# A minibinder against a Priestia DinB-like protein

The target was a DinB-like domain-containing protein from Priestia.

Target sequence: MEKGLINQFQFLRSGTIRLLETTSEEKADVIPEGFSNSIHWNLGHIAVIQERVLYGLGLRQKPELSEEFISHFDMGTDPKKDGWEKTAPSLEEVKKELTRQLEQFPQTFAGKFDDELVEPFKLGSVEMKTIGELFSFSLWHETLHDGVIKGLNYALKGQSK

Starting binder sequence: MSIADELIAELKRLAKEGTEEEIEKFAAVLKNALKENKGLTKEDFKRIKKAVREVQKTNSNFTFAYLAVLLVEFERFGKY

Structure prediction before any mutation:
């Protein structure tokens, strides 16, 4: 179970980094009609939420991400806000953090998947009680935002005309 | 009314009559309100968390609102 979840994380995150690497500068911060955010924001948001959830709720530790990084991509931030792209961490900085997490999370969480959460994380009528279950939730969350990034890419391709 | 009371009232209104989009956007509203209002106590967070959990039981669209409470609560009051 642990090996499978770690393998899925590594496969998924490698795909997320590829989405970043194939994103052109002229498309990264475009928010097309019908969308609330950009590819750039979604990529940073993945890094922030994965670490806040896994380190905070899982390990009871502060994130390694800086407060400035978190302040641009956290839940509740708005990339449409005037000046956001001028101060936001760059795609290169986001790639650095996504890559660090790809390298670190397997080592950090190895052997801990059966450890109980201090507070069970609840989804509707079910609850997640272990770090491994929380780790599985984080994969779902990353996949959701990768889907939004792919949708943004389709929307931007259609608007290039 | 306290800020906690206002947030709980809006949560209940959304649970009864909110659209999926309004409910999803509420996660951001809730996160920002919890973060910005430093006077909110540990007991206020418990009240808000309980209220979100109740509506989340029957409407999974409130999952990100619940996540927001947990993350801000840990940031403010968590033990390392």
């Amino acid at each position: 179970m642990e090996k499978g979840l770690i393998n899925q994380f590594q496969f998924l995150r490698s795909g997320t980094i590829r989405l970043l690497e194939t994103t052109s500068e002229e498309k990264a911060d475009v928010i097309p009609e019908g969308f609330s955010n950009s590819i750039h924001w979604n990529l940073g948001h993945i890094a922030v939420i994965q670490e806040r959830v896994l380190y905070g709720l899982g390990l009871r530790q502060k994130p390694e991400l800086s407060e400035e990084f978190i302040s641009h991509f956290d839940m509740g931030t708005d990339p449409k806000k005037d000046g956001w792209e001028k101060t936001a961490p760059s795609l290169e900085e986001v790639k650095k953090e996504l890559t660090r997490q790809l390298e670190q999370f397997p080592q950090t969480f190895a052997g801990k998947f059966d450890d109980e959460l201090v507070e069970p994380f609840k989804l509707g009528s079910v609850e997640m009680k272990t770090i491994g279950e929380l780790f599985s939730f984080s994969l779902w969350h990353e996949t959701l935002h990768d889907g939004v990034i792919k949708g943004l890419n389709y929307a931007l391709k259609g608007q290039s005309k | 009314m306290s800020i906690a009371d206002e947030l709980i009232a809006e949560l209940k209104r959304l649970a009864k009559e909110g659209t999926e989009e309004e409910i999803e956007k509420f996660a951001a509203v809730l996160k920002n309100a919890l973060k910005e209002n430093k006077g909110l106590t540990k007991e206020d967070f418990k009240r808000i968390k309980k209220a979100v959990r109740e509506v989340q039981k029957t409407n999974s669209n409130f999952t990100f609102a619940y996540l927001a409470v947990l993350l801000v609560e840990f940031e403010r009051f968590g033990k390392y």

All structures, and all effects on binding, were computed rather than measured.

## The target's K122 strand and helical surface

Carrying R53N, the binder was predicted to attach about as firmly as the starting design. Binder R53, on helix 3, had rested against target K122, putting two positive charges close together. Asparagine kept the contact without the charge, and binder Y66 gained a hydrogen bond to the K122 backbone. Removing the repulsion was apparently not enough, and the starting design remained the running best.

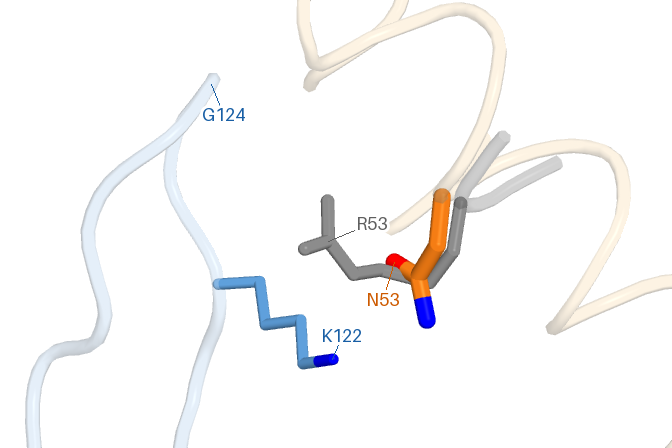
R53N near target K122 and G124, with the old side chain in gray, the new one in orange and target residues in blue. These views use one predicted model apiece and draw its polar contacts as dashes; the text goes by what most predictions agree on, which may be fewer bonds.

With F64I, binding was expected to be poorer. Binder F64, on helix 4, had nestled among target M75, W140, H141 and L144, whereas isoleucine only grazed M75. Binder N32 also lost its hydrogen bond to the backbone of target G76. The smaller, branched side chain probably could not fill the ring's place.

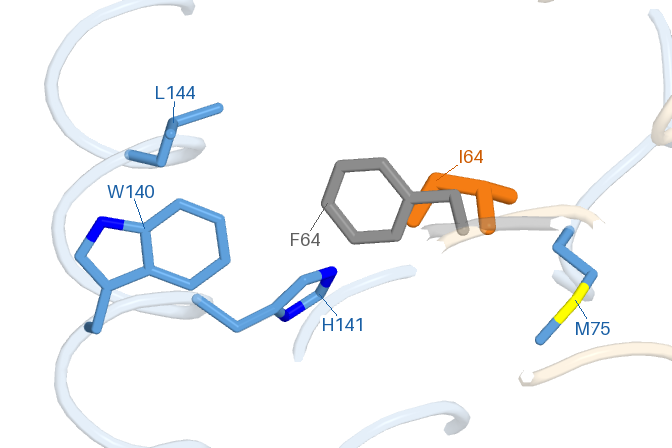
F64I with target M75, W140, H141 and L144.

Predicted binding under L71W was severely impaired. Binder L71 had lain against target R52, V53 and L57, with a hydrogen bond from its backbone to R52. The variant could not be placed reliably on the target, so its contacts were unknown, but tryptophan may have been too bulky for this site.

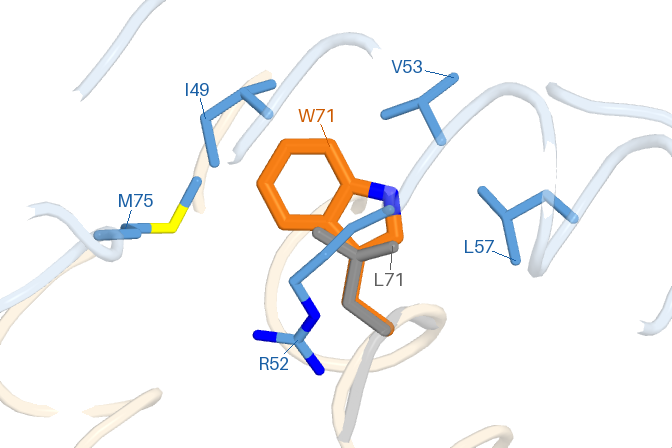
L71W laid onto the earlier design's pose, with target I49, R52, V53, L57 and M75.

According to the structural model, V72Y decreased binding. Binder V72 had only brushed target R52. Tyrosine reached target D74 with a hydrogen bond and binder K31 settled against D74, while the bond from binder N32 to target G76 disappeared. This exchange did not clearly explain the decline.

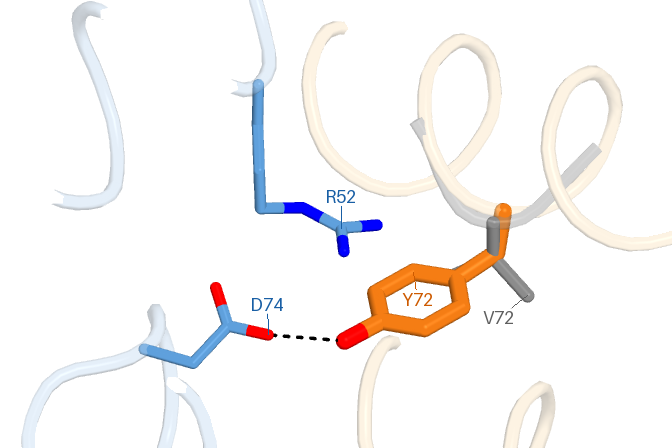
V72Y with target R52 and D74.

Judged against the running best, the Y66R variant's predicted hold was far looser. The ring of binder Y66 had covered target F121 and K122, and with arginine no dependable binding arrangement emerged. Losing the aromatic packing was a plausible cause, perhaps compounded by a new positive charge near K122.

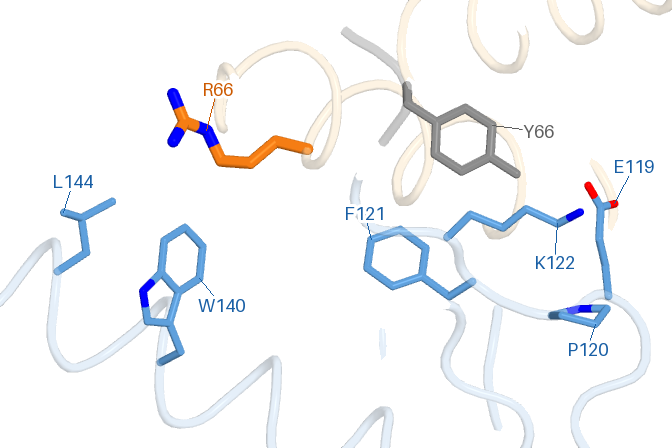
Y66R laid onto the earlier design's pose, with target E119 through K122, W140 and L144.

For Q56F, the computed result was binding on a par with the running best. Phenylalanine leaned on target L123 and G124, as binder Q56 had. Binder T63 picked up target F137 and W140, binder Y66 bonded to the backbone of target K122, and the charge of binder R53 no longer sat close to that lysine. These additions brought no clear advantage.

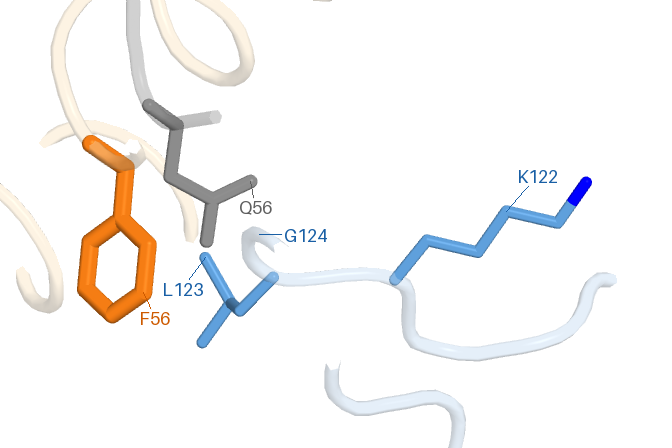
Q56F with target K122, L123 and G124.

Carrying F64D, the binder was predicted to attach far less firmly. No trustworthy complex was obtained once the ring facing target M75, W140, H141 and L144 was gone. Aspartate presumably gave up packing, as isoleucine had, and added the cost of burying a charge in a largely nonpolar patch.

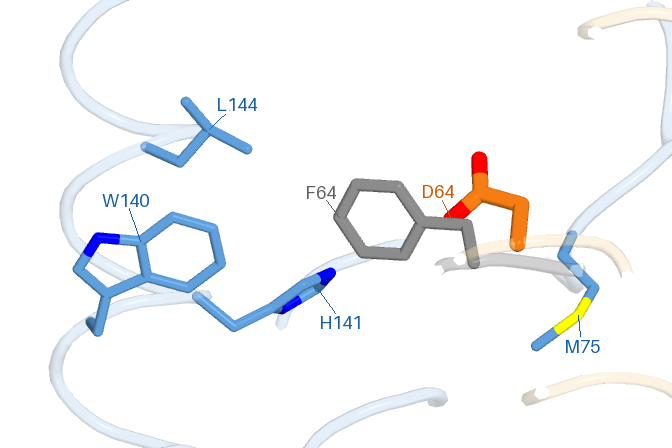
F64D with target M75, W140, H141 and L144.

## The flanking loops and the patch around target V53

With Y80F, binding was expected to be comparable to that of the running best, still the starting design. Either ring at the binder's C-terminus lay along target Q61 and K62, suggesting that the hydroxyl contributed little. The hydrogen bond from binder N32 to target G76 was lost here too, without evident cost.

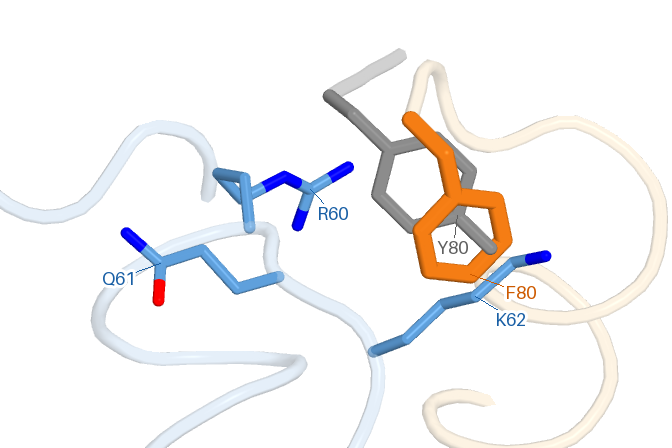
Y80F with target R60, Q61 and K62.

Modelled binding under K57Y was essentially preserved. Binder K57 had scarcely reached target G124, while tyrosine spread over G124 and S125, and binder T63 met target F137. These small loop residues may have offered too little nonpolar surface to reward a ring.

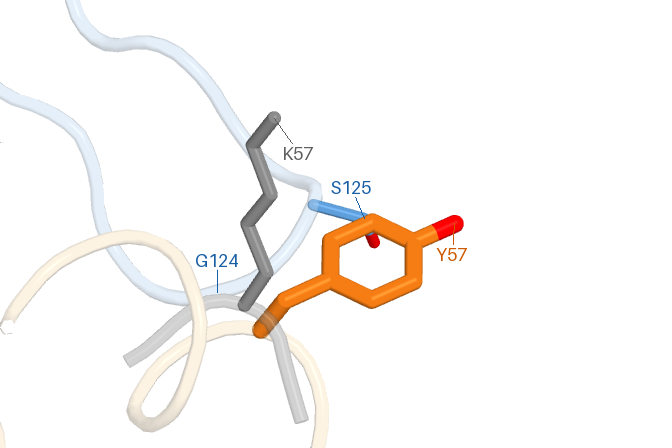
K57Y with target G124 and S125.

According to the model, Q56A left binding largely unaffected. Alanine retained only a trace of glutamine's contact with target L123 and G124. Binder Y66 gained its hydrogen bond to target K122, and binder N32 lost its bond to target G76. Since both alanine and phenylalanine were tolerated, binder position 56 seemed to bear little of the load.

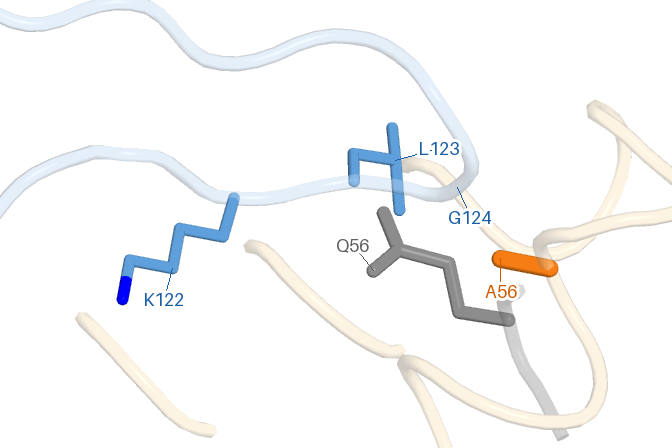
Q56A with target K122, L123 and G124.

Compared with the running best, the L71F variant had a looser predicted hold. Phenylalanine still touched target R52, V53 and L57, and added M75, but the backbone hydrogen bond to R52 was gone. Although binder A28 gained contact with target G76, binder K31 lost its packing against target M75, binder N32 its bond to G76, and binder F64 its contact with target W140. The larger side chain probably disturbed the fit of its neighbors.

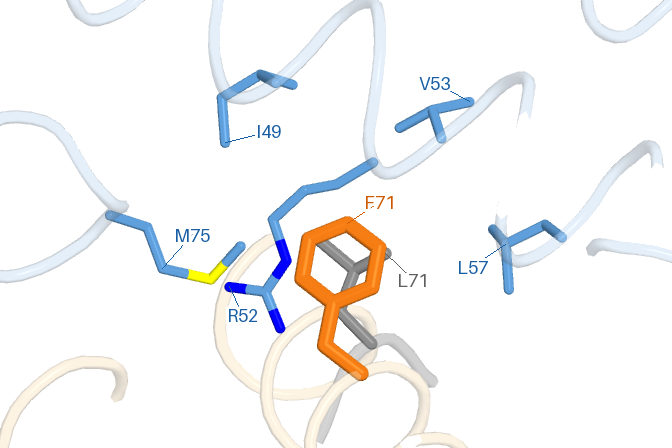
L71F with target I49, R52, V53, L57 and M75.

## Around target K122, R52 and E119

For R53E, the computed result was a gain in binding, and this variant became the running best. Glutamate stayed against target K122 but replaced a like charge with an opposite one. Binder T63 also met target F137, and binder Y66 bonded to the K122 backbone, though both contacts had appeared in variants that made no headway. Because neutral asparagine had not helped, charge attraction was the likelier reason, even without a salt bridge in this model.

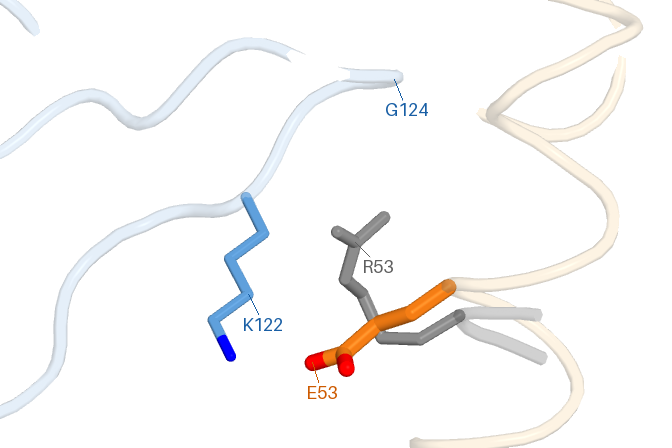
R53E with target K122 and G124.

Carrying K31H on top of R53E, the binder was predicted to attach more firmly, and the substitution was kept. Binder K31, on helix 2, had formed a salt bridge with target D74. Histidine traded this for a hydrogen bond to target R52, while still packing against target M75 and bonding to its backbone. Binder N32 also gained packing against target G76. A compact, mostly neutral side chain may have suited the neighborhood of positive R52 better than lysine.

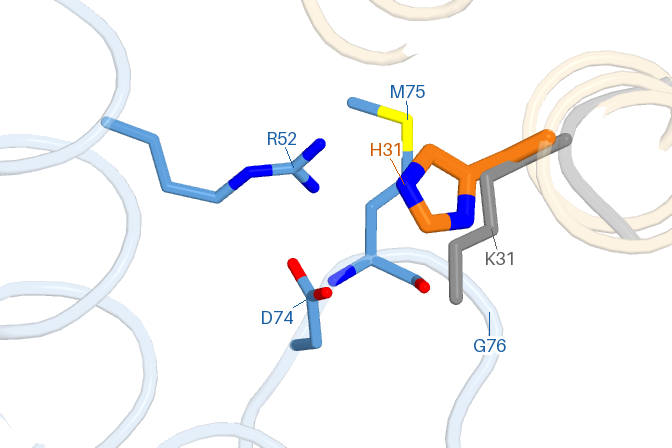
K31H with target R52, D74, M75 and G76.

When L71P was made in this new running best, binding was expected to be far poorer. Proline barely reached target R52 and L57, giving up leucine's packing and backbone hydrogen bond. Binder Q56 and Y66 lost their bonds to the backbone of target K122, and binder T63 left target F137, although binder K35 formed a salt bridge with target D74. Proline, which lacks a backbone NH, may have distorted helix 4 as well as underfilling the site.

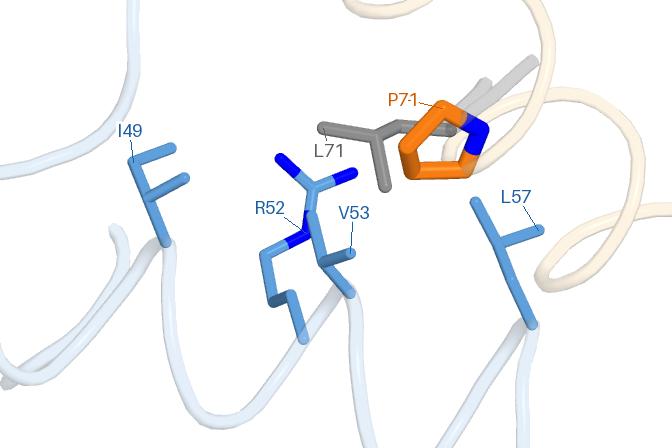
L71P with target I49, R52, V53 and L57.

Predicted binding under E75S was roughly preserved, and the substitution was not carried forward. The salt bridge from binder E75 to target R52 became a hydrogen bond. Binder K35 and A68 gained contacts with target D74 and M75, respectively, while binder K49 lost its salt bridge to target E119 and binder Q56 and T63 lost packing against target G124 and F137. A polar partner for R52 appeared sufficient, or the scattered changes canceled out.

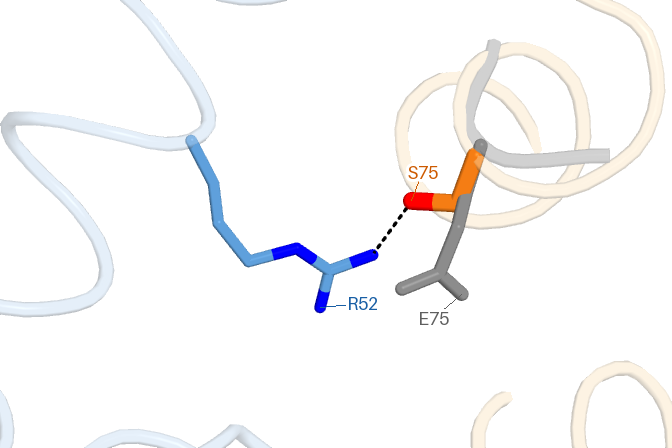
E75S with target R52.

According to the structural model, Y66H greatly decreased binding. Tyrosine had rested on target F121 and K122 and bonded to the K122 backbone, whereas the histidine variant found no convincing placement. Together with Y66R, this suggested that the site depended on tyrosine's larger, less polar ring.

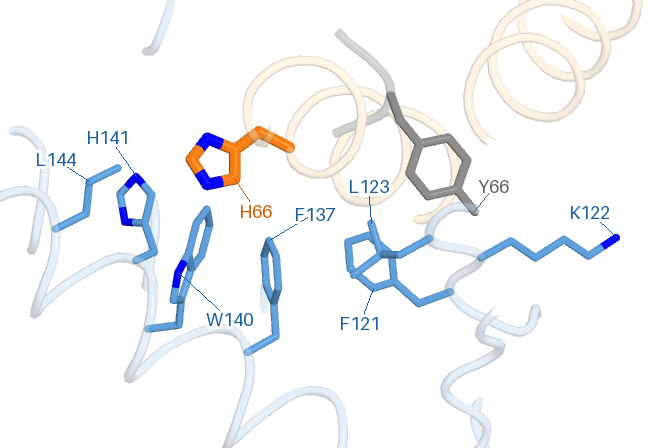
Y66H laid onto the earlier design's pose, with target residues including F121, K122, F137 and W140.

Judged against the running best, the L70R variant's predicted hold was firmer, and the substitution was kept. Binder L70 had contacted target L57 and F121. Arginine retained both, lay along target E119 in a salt bridge, and hydrogen-bonded to the backbones of E119 and P120. Binder F74 gained contact with target L57, while binder L67 left target V53. Arginine's hydrocarbon stem probably stood in for leucine while its charged tip added polar bonds.

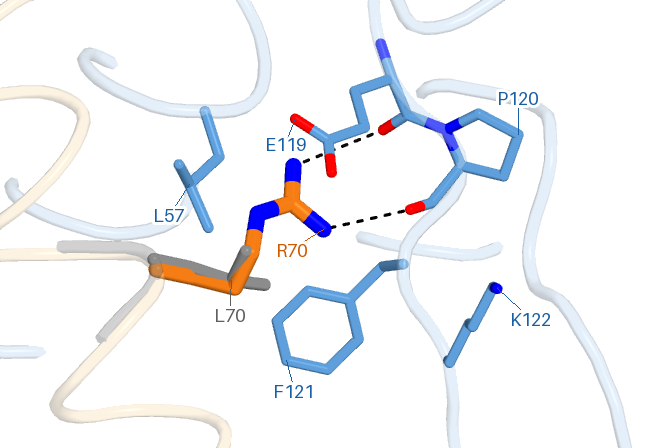
L70R with target L57 and E119 through K122.

## The interface as a whole

The best design combined R53E, K31H and L70R, and was predicted to bind far better than the start. In its confidently modelled interface, binder E53 formed a salt bridge with target K122, although binder E53 and E73 both lay near the like charge of target E119.

Final binder sequence: MSIADELIAELKRLAKEGTEEEIEKFAAVLHNALKENKGLTKEDFKRIKKAVEEVQKTNSNFTFAYLAVRLVEFERFGKY

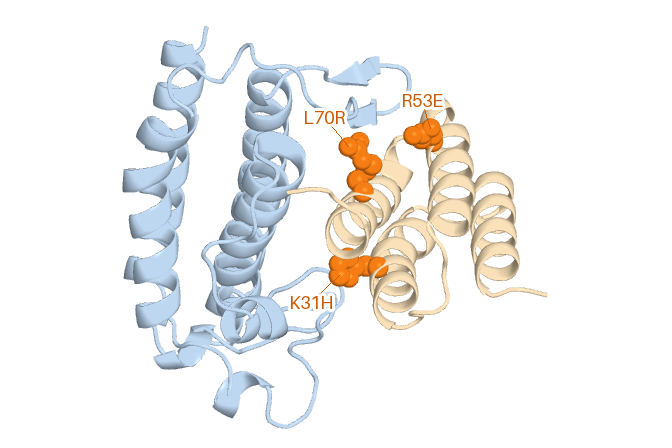
The final complex, with the target in pale blue, the binder in pale orange and the side chains of K31H, R53E and L70R as orange spheres.

The predictions favored a closely fitted core on binder helix 4: phenylalanine at 64 against target W140, H141 and L144, tyrosine at 66 against target F121 and K122, and leucine at 71 against target R52, V53 and L57. Around that core they favored side chains matched to the target's charges, with glutamate at 53 for K122, arginine at 70 for E119, and histidine at 31 for R52 and the M75 backbone. Binder positions 56, 57, 75 and 80 tolerated the substitutions tried without benefiting. The changes to avoid, as modelled, were a smaller or charged residue at 64, arginine or histidine at 66, an aromatic ring or proline at 71, and tyrosine at 72.